# A helical minibinder against an Aquimarina cupin protein

## The target surface

The binder covers a largely hydrophobic patch of loops and helices, with scattered polar side chains and exposed backbone groups, on a cupin domain-containing protein from Aquimarina. All structures and binding outcomes described here are computed, and none has been measured.

Target sequence: MKQQLFYNPINKESIRILKNAVEAGAERIVIEVKLGPNGGNPIHYHKKITEHFFPLEGTLGLHFNGKEVNLNPGEDLAVLPYDNHRFYNPSKAEFISFKVIITPPIESFEWFLKAQFGLVNDGRVFSALQLPKNPLHLLVLLKWGDTQTKSIFYSLAQPLLKLGYIIAKIFGVERKLKLRHC

Starting binder, 67 residues: DILDRFAEFKKKHGGNPSFEEKVKFAYELAKELAESDDDDDDDDVSRSGMALYIFFLILIRLDQAQQ

Structure prediction before any mutation:
Amino acid sequence: MKQQLFYNPINKESIRILKNAVEAGAERIVIEVKLGPNGGNPIHYHKKITEHFFPLEGTLGLHFNGKEVNLNPGEDLAVLPYDNHRFYNPSKAEFISFKVIITPPIESFEWFLKAQFGLVNDGRVFSALQLPKNPLHLLVLLKWGDTQTKSIFYSLAQPLLKLGYIIAKIFGVERKLKLRHC
Amino acid sequence: DILDRFAEFKKKHGGNPSFEEKVKFAYELAKELAESDDDDDDDDVSRSGMALYIFFLILIRLDQAQQ
């Protein structure tokens, strides 16, 4: 099977899915990430998955439950469900790379990985915010990625987010994203 | 750029802006971003909805940046 490269030019992030969720006997999703200078994602947590980070080249920065951690090749850190975290490249000049092992191998999390890059490359993302221009796309990605945020505004919006996701499902938005990018 | 705007906003408000200060900042920035990404083919309702959506996104990003 050829390993497809997914690339986001906004933050110079690329991933390859080395082991996917749908292979027979799948026990995990394994991805390899390359991340450009100053790259990273926003702080969030997951309810269902563990992400286990293994630096390959350079130093991987992790915010981990309020602490900043630098991981070098040979070290590792497991981010468990409900652990508040982000990864980032602390270098201002060099690319880094790392492996992430994701358990359990949830198929919708793989859809999330693919679709977020697909939306960027379709021009359907606000570059400054790196979030979908379409609110229904956002709601699908949040569900697929099991993505939660510690924010009063997010907490206050929960009933509306749940209703919005139901609307996205009924109107076929989830199906269309899956067909186009997954 | 947006991270610079967030940092400047926090510095201006003693590093810990109030709920109301965040709301005001997010409202003004959302208008700015909605206008800069504006395809004037949409009606006023669509533009207002986009601004409201961006406003919500900025509020979330502000809280994430404080963690």
């Amino acid at each position: 099977m050829k390993q497809q490269l997914f690339y986001n030019p906004i933050n110079k992030e690329s991933i390859r899915i080395l082991k996917n969720a749908v292979e027979a006997g799948a026990e995990r999703i394994v991805i390899e990430v390359k991340l450009g200078p100053n790259g990273g994602n926003p702080i969030h947590y997951h309810k269902k998955i563990t992400e286990h980070f293994f630096p390959l080249e350079g130093t991987l920065g992790l915010h981990f439950n309020g602490k900043e951690v630098n991981l070098n090749p040979g070290e590792d850190l497991a981010v468990l469900p409900y652990d508040n975290h982000r990864f980032y490249n602390p270098s201002k000049a060099e690319f880094i790379s790392f492996k992430v092992i994701i358990t359990p191998p949830i198929e919708s999390f793989e859809w999330f990985l693919k679709a977020q890059f697909g939306l960027v490359n379709d021009g359907r993302v606000f570059s400054a915010l790196q979030l979908p221009k379409n609110p229904l796309h956002l709601l699908v990605l949040l569900k697929w990625g099991d993505t939660q945020t510690k924010s009063i505004f997010y907490s206050l919006a929960q009933p509306l987010l749940k209703l919005g996701y139901i609307i996205a499902k009924i109107f076929g938005v989830e199906r269309k994203l899956k067909l186009r990018h997954c | 750029d947006i991270l610079d705007r967030f940092a400047e906003f926090k510095k201006k408000h003693g590093g810990n802006p109030s709920f109301e200060e965040k709301v005001k900042f997010a409202y003004e920035l959302a208008k700015e971003l909605a206008e800069s990404d504006d395809d004037d083919d949409d009606d006023d309702v669509s533009r207002s909805g986009m601004a409201l959506y961006i406003f919500f996104l900025i509020l979330i990003r502000l809280d994430q940046a404080q963690q």

The binder's third helix makes most of the starting interface. Its middle lies against the target stretch from Phe126 to Leu138, while its later turns meet target residues Thr149 to Ala157 and the loop bearing Pro42 and Ile43. The first two helices contribute at the edges. Each mutant is built on, and compared with, the current lead, the best design up to that point.

## The binder loop and the surroundings of target Phe153

According to the structural model, Asp37Leu/Leu59Ala increases binding to the target. In the binder loop, Asp37 gives up a salt bridge with target Lys133, and the new leucine rests against target Phe126. On helix 3, Ala59 still touches target Phe153, which binder Phe55 now also reaches. Better hydrophobic packing around these aromatic rings may explain the gain, though neither swap is tested alone. This mutant becomes the current lead.

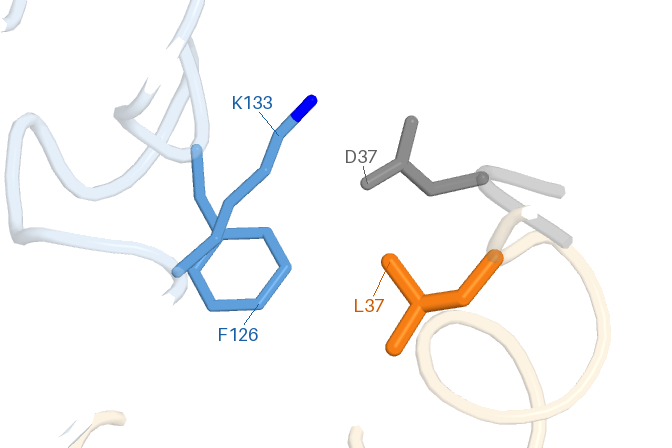
Asp37Leu beside target Phe126 and Lys133, with the old side chain in gray, the new one in orange and target residues in blue. Dashes in these pictures mark polar contacts in a single prediction; the discussion ignores those that don't recur across predictions.

Binding-wise, the Val23Ile mutant is predicted to be impaired. This helix 2 position contacts target Phe153 with either side chain, and binder Tyr53 picks up a contact with target Lys133. The contacts show no clear cause, although the extra carbon may fit poorly against the ring. Val23 stays.

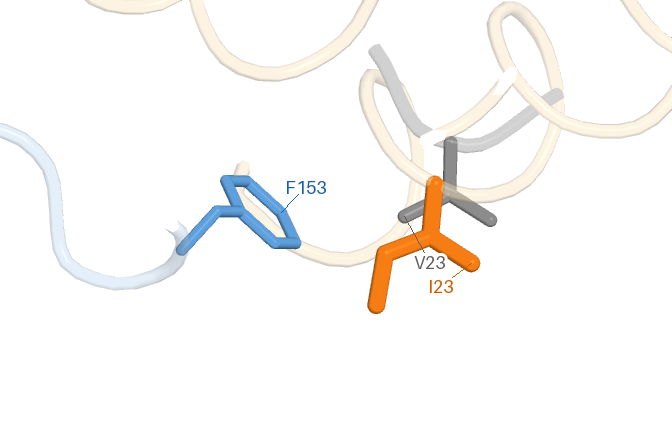
Val23Ile next to target Phe153.

The modelled effect of Leu33Ile/Asp63Met on binding is strongly detrimental. In the current lead, Leu33 on helix 2 has no stable target contact, whereas Asp63 on helix 3 hydrogen-bonds to target Ser151 and lies against Phe153. The mutant cannot be placed reliably on the target. Methionine is a poor substitute in that hydrogen bond, which is a plausible cause, but Leu33Ile may also contribute.

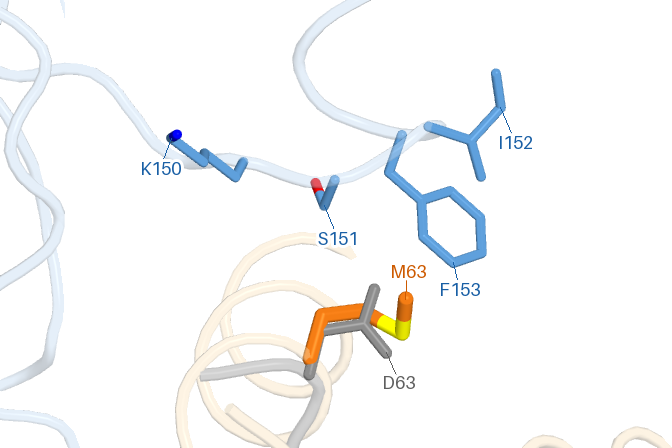
Asp63Met with target Lys150, Ser151, Ile152 and Phe153.

With Val23Leu, predicted binding suffers severely. Leucine retains valine's contact with target Phe153, and binder Tyr53 again gains target Lys133, so the contacts do not explain the size of the loss. Since both larger aliphatic residues fare worse than valine, space at position 23 is probably limited.

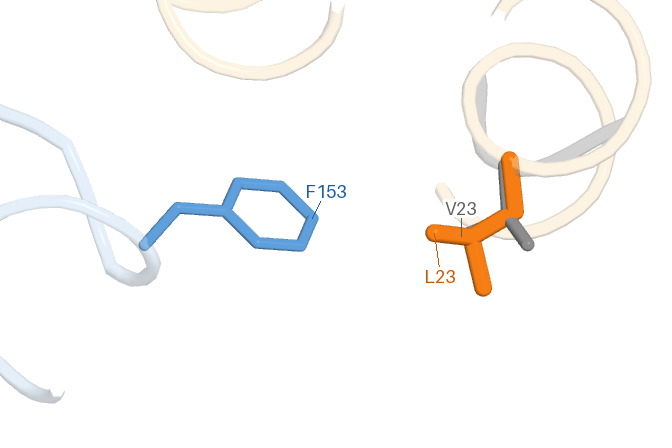
Val23Leu next to target Phe153.

## The contact face of helix 3

According to the model, Ala59Ser/Asp63Leu/Gln64Met greatly decreases binding. Before the swaps, Ala59 touches target Phe153, Asp63 bonds to target Ser151, and Gln64 bonds to the backbone of target Ile43 while resting on Thr149. Afterward, no dependable complex emerges. Replacing hydrogen-bonding groups with hydrophobic ones may leave their target partners unsatisfied, although the three effects cannot be separated.

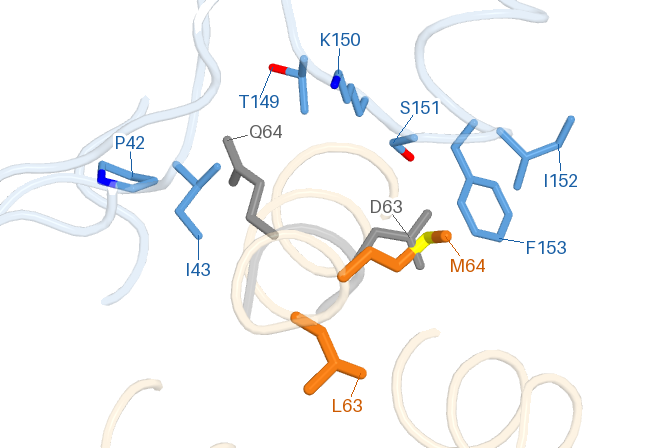
Gln64Met and Asp63Leu, laid onto the earlier design's pose, near target Pro42, Ile43 and Thr149 to Phe153.

The Arg61Leu mutant is impaired in predicted binding. Arginine lies along target Pro42, Leu129 and Leu131 and hydrogen-bonds to the Leu129 backbone, whereas leucine only grazes Leu129. Binder Leu37 and Leu57 also lose touch with target Phe126. The site appears to use both parts of arginine, the long stem for packing and the polar tip for bonding.

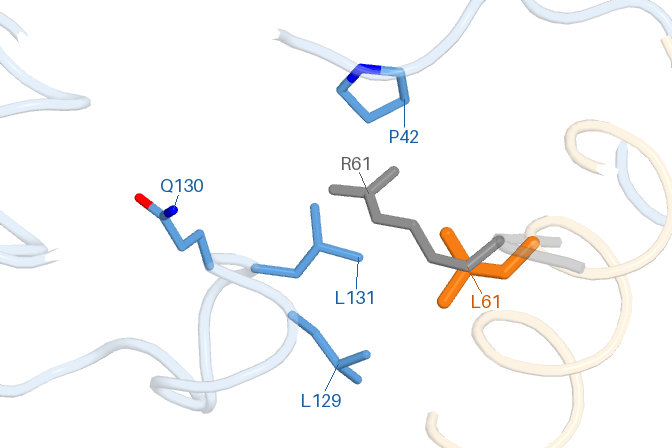
Arg61Leu among target Pro42, Leu129, Gln130 and Leu131.

The computed effect of Tyr53Val/Ala59Tyr/Gln64Tyr on binding is highly unfavorable. In the current lead, Tyr53 hydrogen-bonds to the backbone of target Pro132 and sits against Asn134, Pro135 and Leu138. The mutant has no trustworthy bound arrangement. Valine lacks tyrosine's reach and hydroxyl, and the new rings at 59 and 64 could crowd target Phe153 and Ile43, so any of the swaps might be responsible.

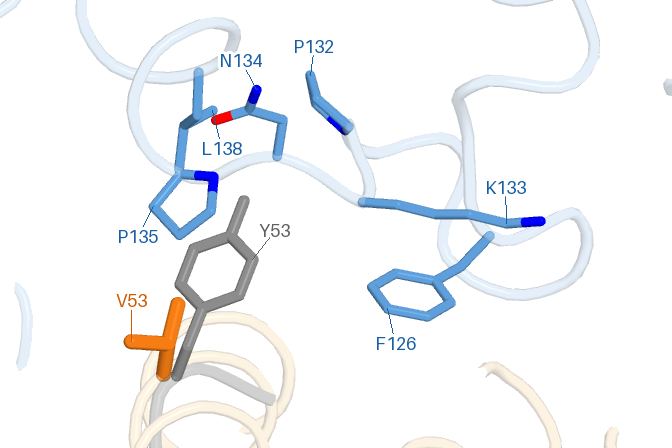
Tyr53Val, laid onto the earlier design's pose, with target Phe126, Pro132 to Pro135 and Leu138.

In the case of Tyr53Gln/Phe56Leu, modelled binding suffers. Gln53 preserves the bond to target Pro132 and the contacts with Pro135 and Leu138, trading Asn134 for Leu131. Position 56 shifts from target Phe153 to Ala157, and binder helix 1 loses contacts with target Ala128 and Leu129. Removing two aromatic rings may loosen the fit even though the hydrogen bond survives.

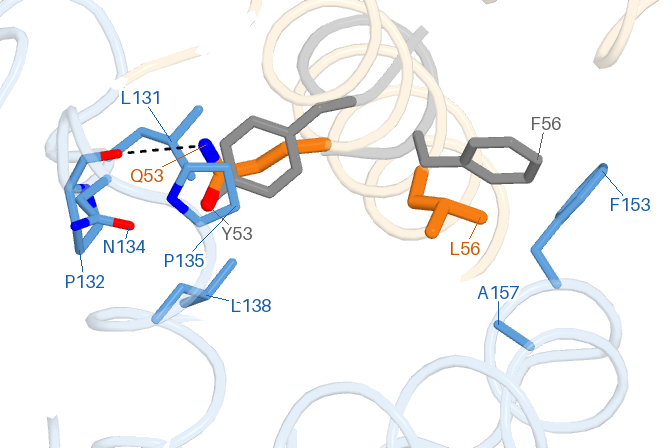
Tyr53Gln and Phe56Leu with target residues including Pro132, Pro135, Leu138, Phe153 and Ala157.

The structural model indicates that Tyr53Glu sharply decreases binding. Its position on the target is too uncertain for contacts to be assigned. A charged glutamate cannot donate a hydrogen bond to the carbonyl of target Pro132 as tyrosine can, and it is probably costly to bury beside Pro135 and Leu138.

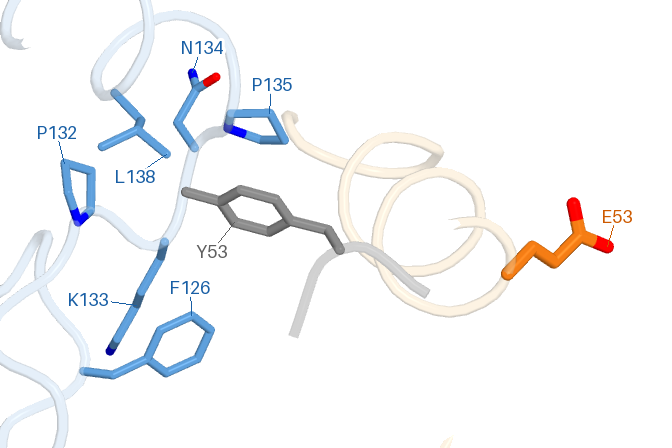
Tyr53Glu, laid onto the earlier design's pose, with target Phe126, Pro132 to Pro135 and Leu138.

## Target Phe153 and the polar contacts of helix 3

In terms of binding, the Phe19Pro mutant is predicted to be weaker. Phe19 on helix 2 leans against target Phe153, while proline makes no lasting target contact. Elsewhere, the contact with target Thr149 passes from binder Gln64 to Ile60. Loss of the aromatic pairing is a likely cause, and proline may also alter the local backbone.

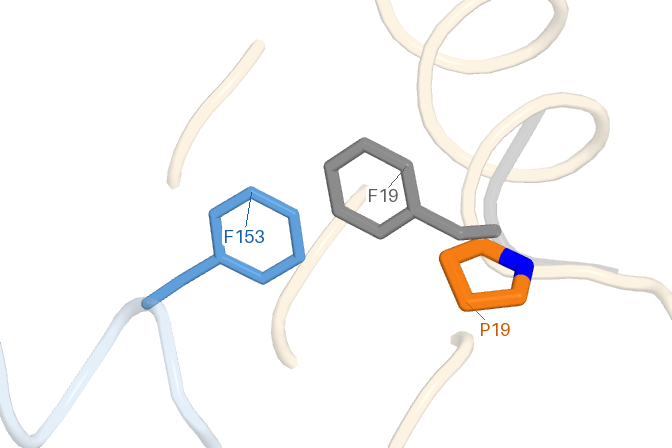
Phe19Pro beside target Phe153.

The predicted effect of Phe55Tyr/Arg61Ser on binding is severely detrimental. The swaps add a hydroxyl to a ring that touches target Phe153 and shorten the side chain that reaches target Pro42, Leu129 and Leu131. The model yields no reliable complex. The result agrees with Arg61Leu in suggesting a need for arginine, but the share due to Phe55Tyr is unknown.

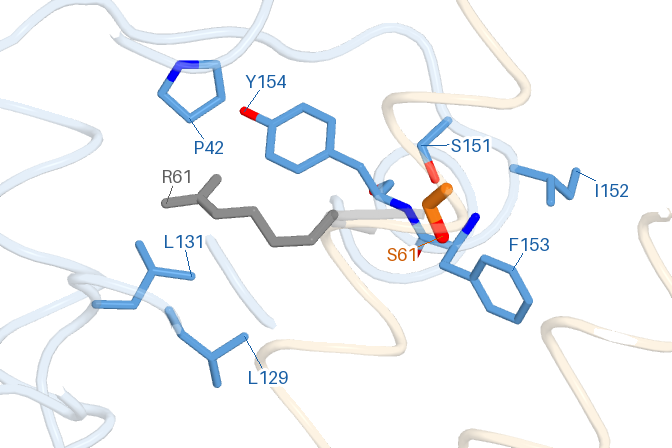
Arg61Ser, laid onto the earlier design's pose, with target Pro42, Leu129, Leu131 and Ser151 to Tyr154.

With Tyr53Asp, computed binding suffers heavily. As with glutamate, the binder cannot be positioned with confidence. Aspartate is short and negatively charged, so it presumably supplies neither tyrosine's bond to the target Pro132 backbone nor its cover for Pro135 and Leu138.

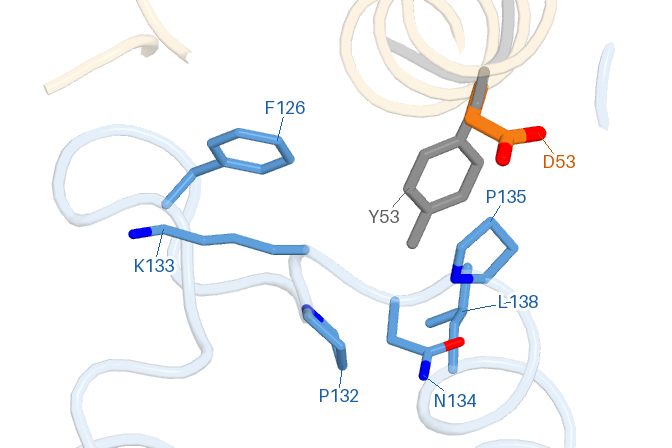
Tyr53Asp, laid onto the earlier design's pose, with target Phe126, Pro132 to Pro135 and Leu138.

According to the structural model, Ala59Ser/Asp63Ser decreases binding by a large margin. Ser59 still touches target Phe153 and Ser63 still bonds to target Ser151, but position 63 and binder Phe19 both lose contact with Phe153. Keeping that hydrogen bond is therefore not sufficient in this pair. A thinner, more polar enclosure of the target ring may explain the loss, with neither swap singled out.

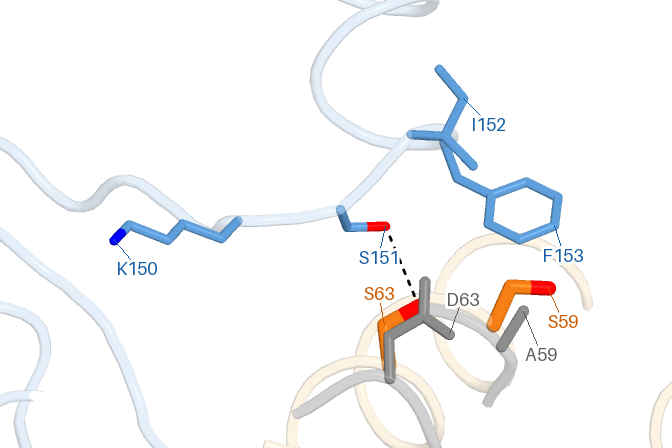
Asp63Ser and Ala59Ser with target Lys150, Ser151, Ile152 and Phe153.

## The target helices at Pro135 and Tyr154

Binding-wise, the Val45Phe mutant is predicted to be improved. Valine in this binder loop makes no consistent target contact, whereas phenylalanine reaches target Pro135 and Leu136. Binder Met50 also meets Pro135, and binder Asp41 forms a salt bridge with target Lys133. The larger side chain appears to cover hydrophobic surface that valine cannot reach. Val45Phe joins Asp37Leu/Leu59Ala in the current lead.

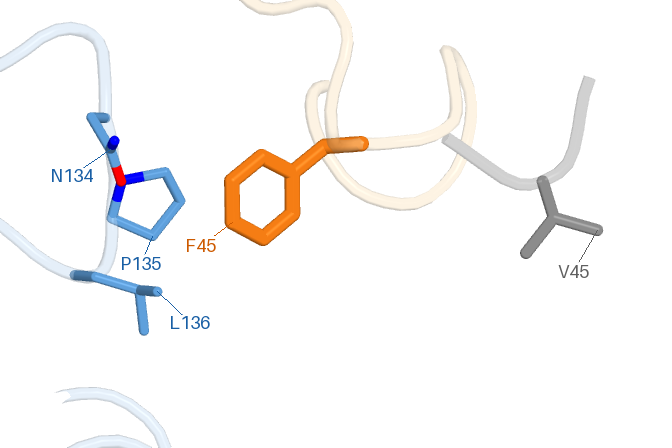
Val45Phe, with the old binder laid onto the new pose, beside target Asn134, Pro135 and Leu136.

The modelled effect of Lys22Leu/Tyr53Phe on binding is strongly unfavorable. Lys22 on helix 2 has no persistent target contact in the current lead, while Tyr53 bonds to target Pro132. The mutant's placement is unreliable. Phenylalanine keeps the ring but lacks the hydroxyl, which suggests that the hydrogen bond matters, although an effect of Lys22Leu cannot be excluded.

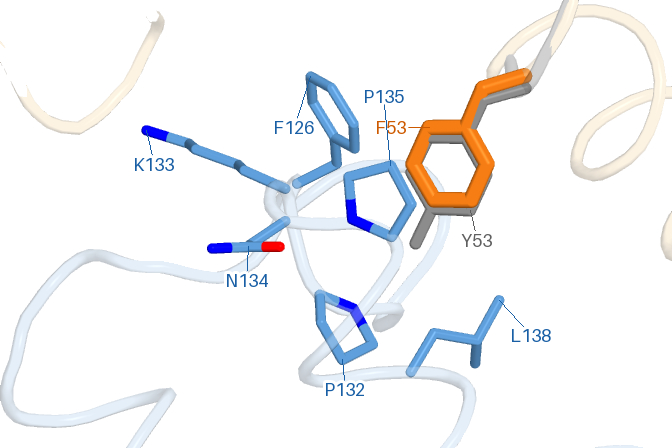
Tyr53Phe with target Phe126, Pro132 to Pro135 and Leu138.

With Leu3Met/Gly49Phe/Ile60Val, predicted binding improves. Met3 on helix 1 keeps leucine's contact with target Ala128. On helix 3, Phe49 rests on target Pro135, where glycine had no stable contact, and Val60 retains target Tyr154 while exchanging Phe153 for Thr149 and Ser151. Binder Phe56 gains target Leu161, while the Asp41 salt bridge and the contact of binder Ile58 with target Leu129 disappear. Added cover for Pro135 and the removal of a helical glycine may both help, but no swap is isolated. All three are carried forward.

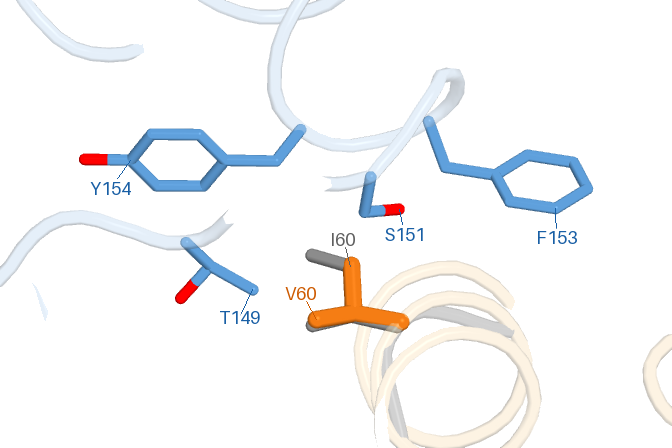
Ile60Val among target Thr149, Ser151, Phe153 and Tyr154.

## The complete interface

The best design overall carries Leu3Met/Asp37Leu/Val45Phe/Gly49Phe/Leu59Ala/Ile60Val. It is predicted to bind far better than the starting design, and its interface is modelled with confidence.

Final sequence: DIMDRFAEFKKKHGGNPSFEEKVKFAYELAKELAESLDDDDDDDFSRSFMALYIFFLIAVRLDQAQQ

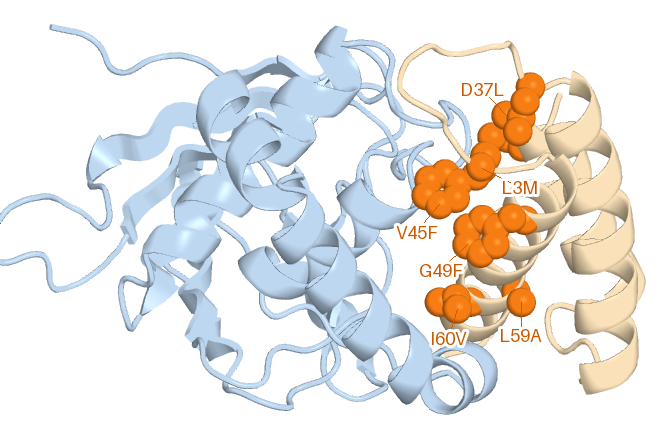
The whole final complex, with the target in pale blue, the binder in pale orange and the side chains that differ from the start as orange spheres.

## What the target favors

The predictions favor broad hydrophobic coverage. Around target Pro135, this means aromatic side chains at binder positions 45 and 49, with direct evidence only for Phe45. Target Phe126 is met by binder Leu37, Ile54 and Leu57. Around target Phe153, the preferred design combines the binder rings Phe19 and Phe55 with the compact Val23 and Ala59.

The predictions also favor keeping the polar anchors of helix 3: tyrosine at 53 for the target Pro132 backbone and the adjacent hydrophobic surface, and arginine at 61 for the target Leu129 backbone. Aspartate at 63, facing target Ser151, and glutamine at 64, facing target Ile43, appear worth keeping too, though they change only in combined swaps. The models disfavor acidic residues at 53, larger aliphatic residues at 23, proline at 19, shorter side chains at 61, and combinations that replace these hydrogen-bonding groups with hydrophobic ones.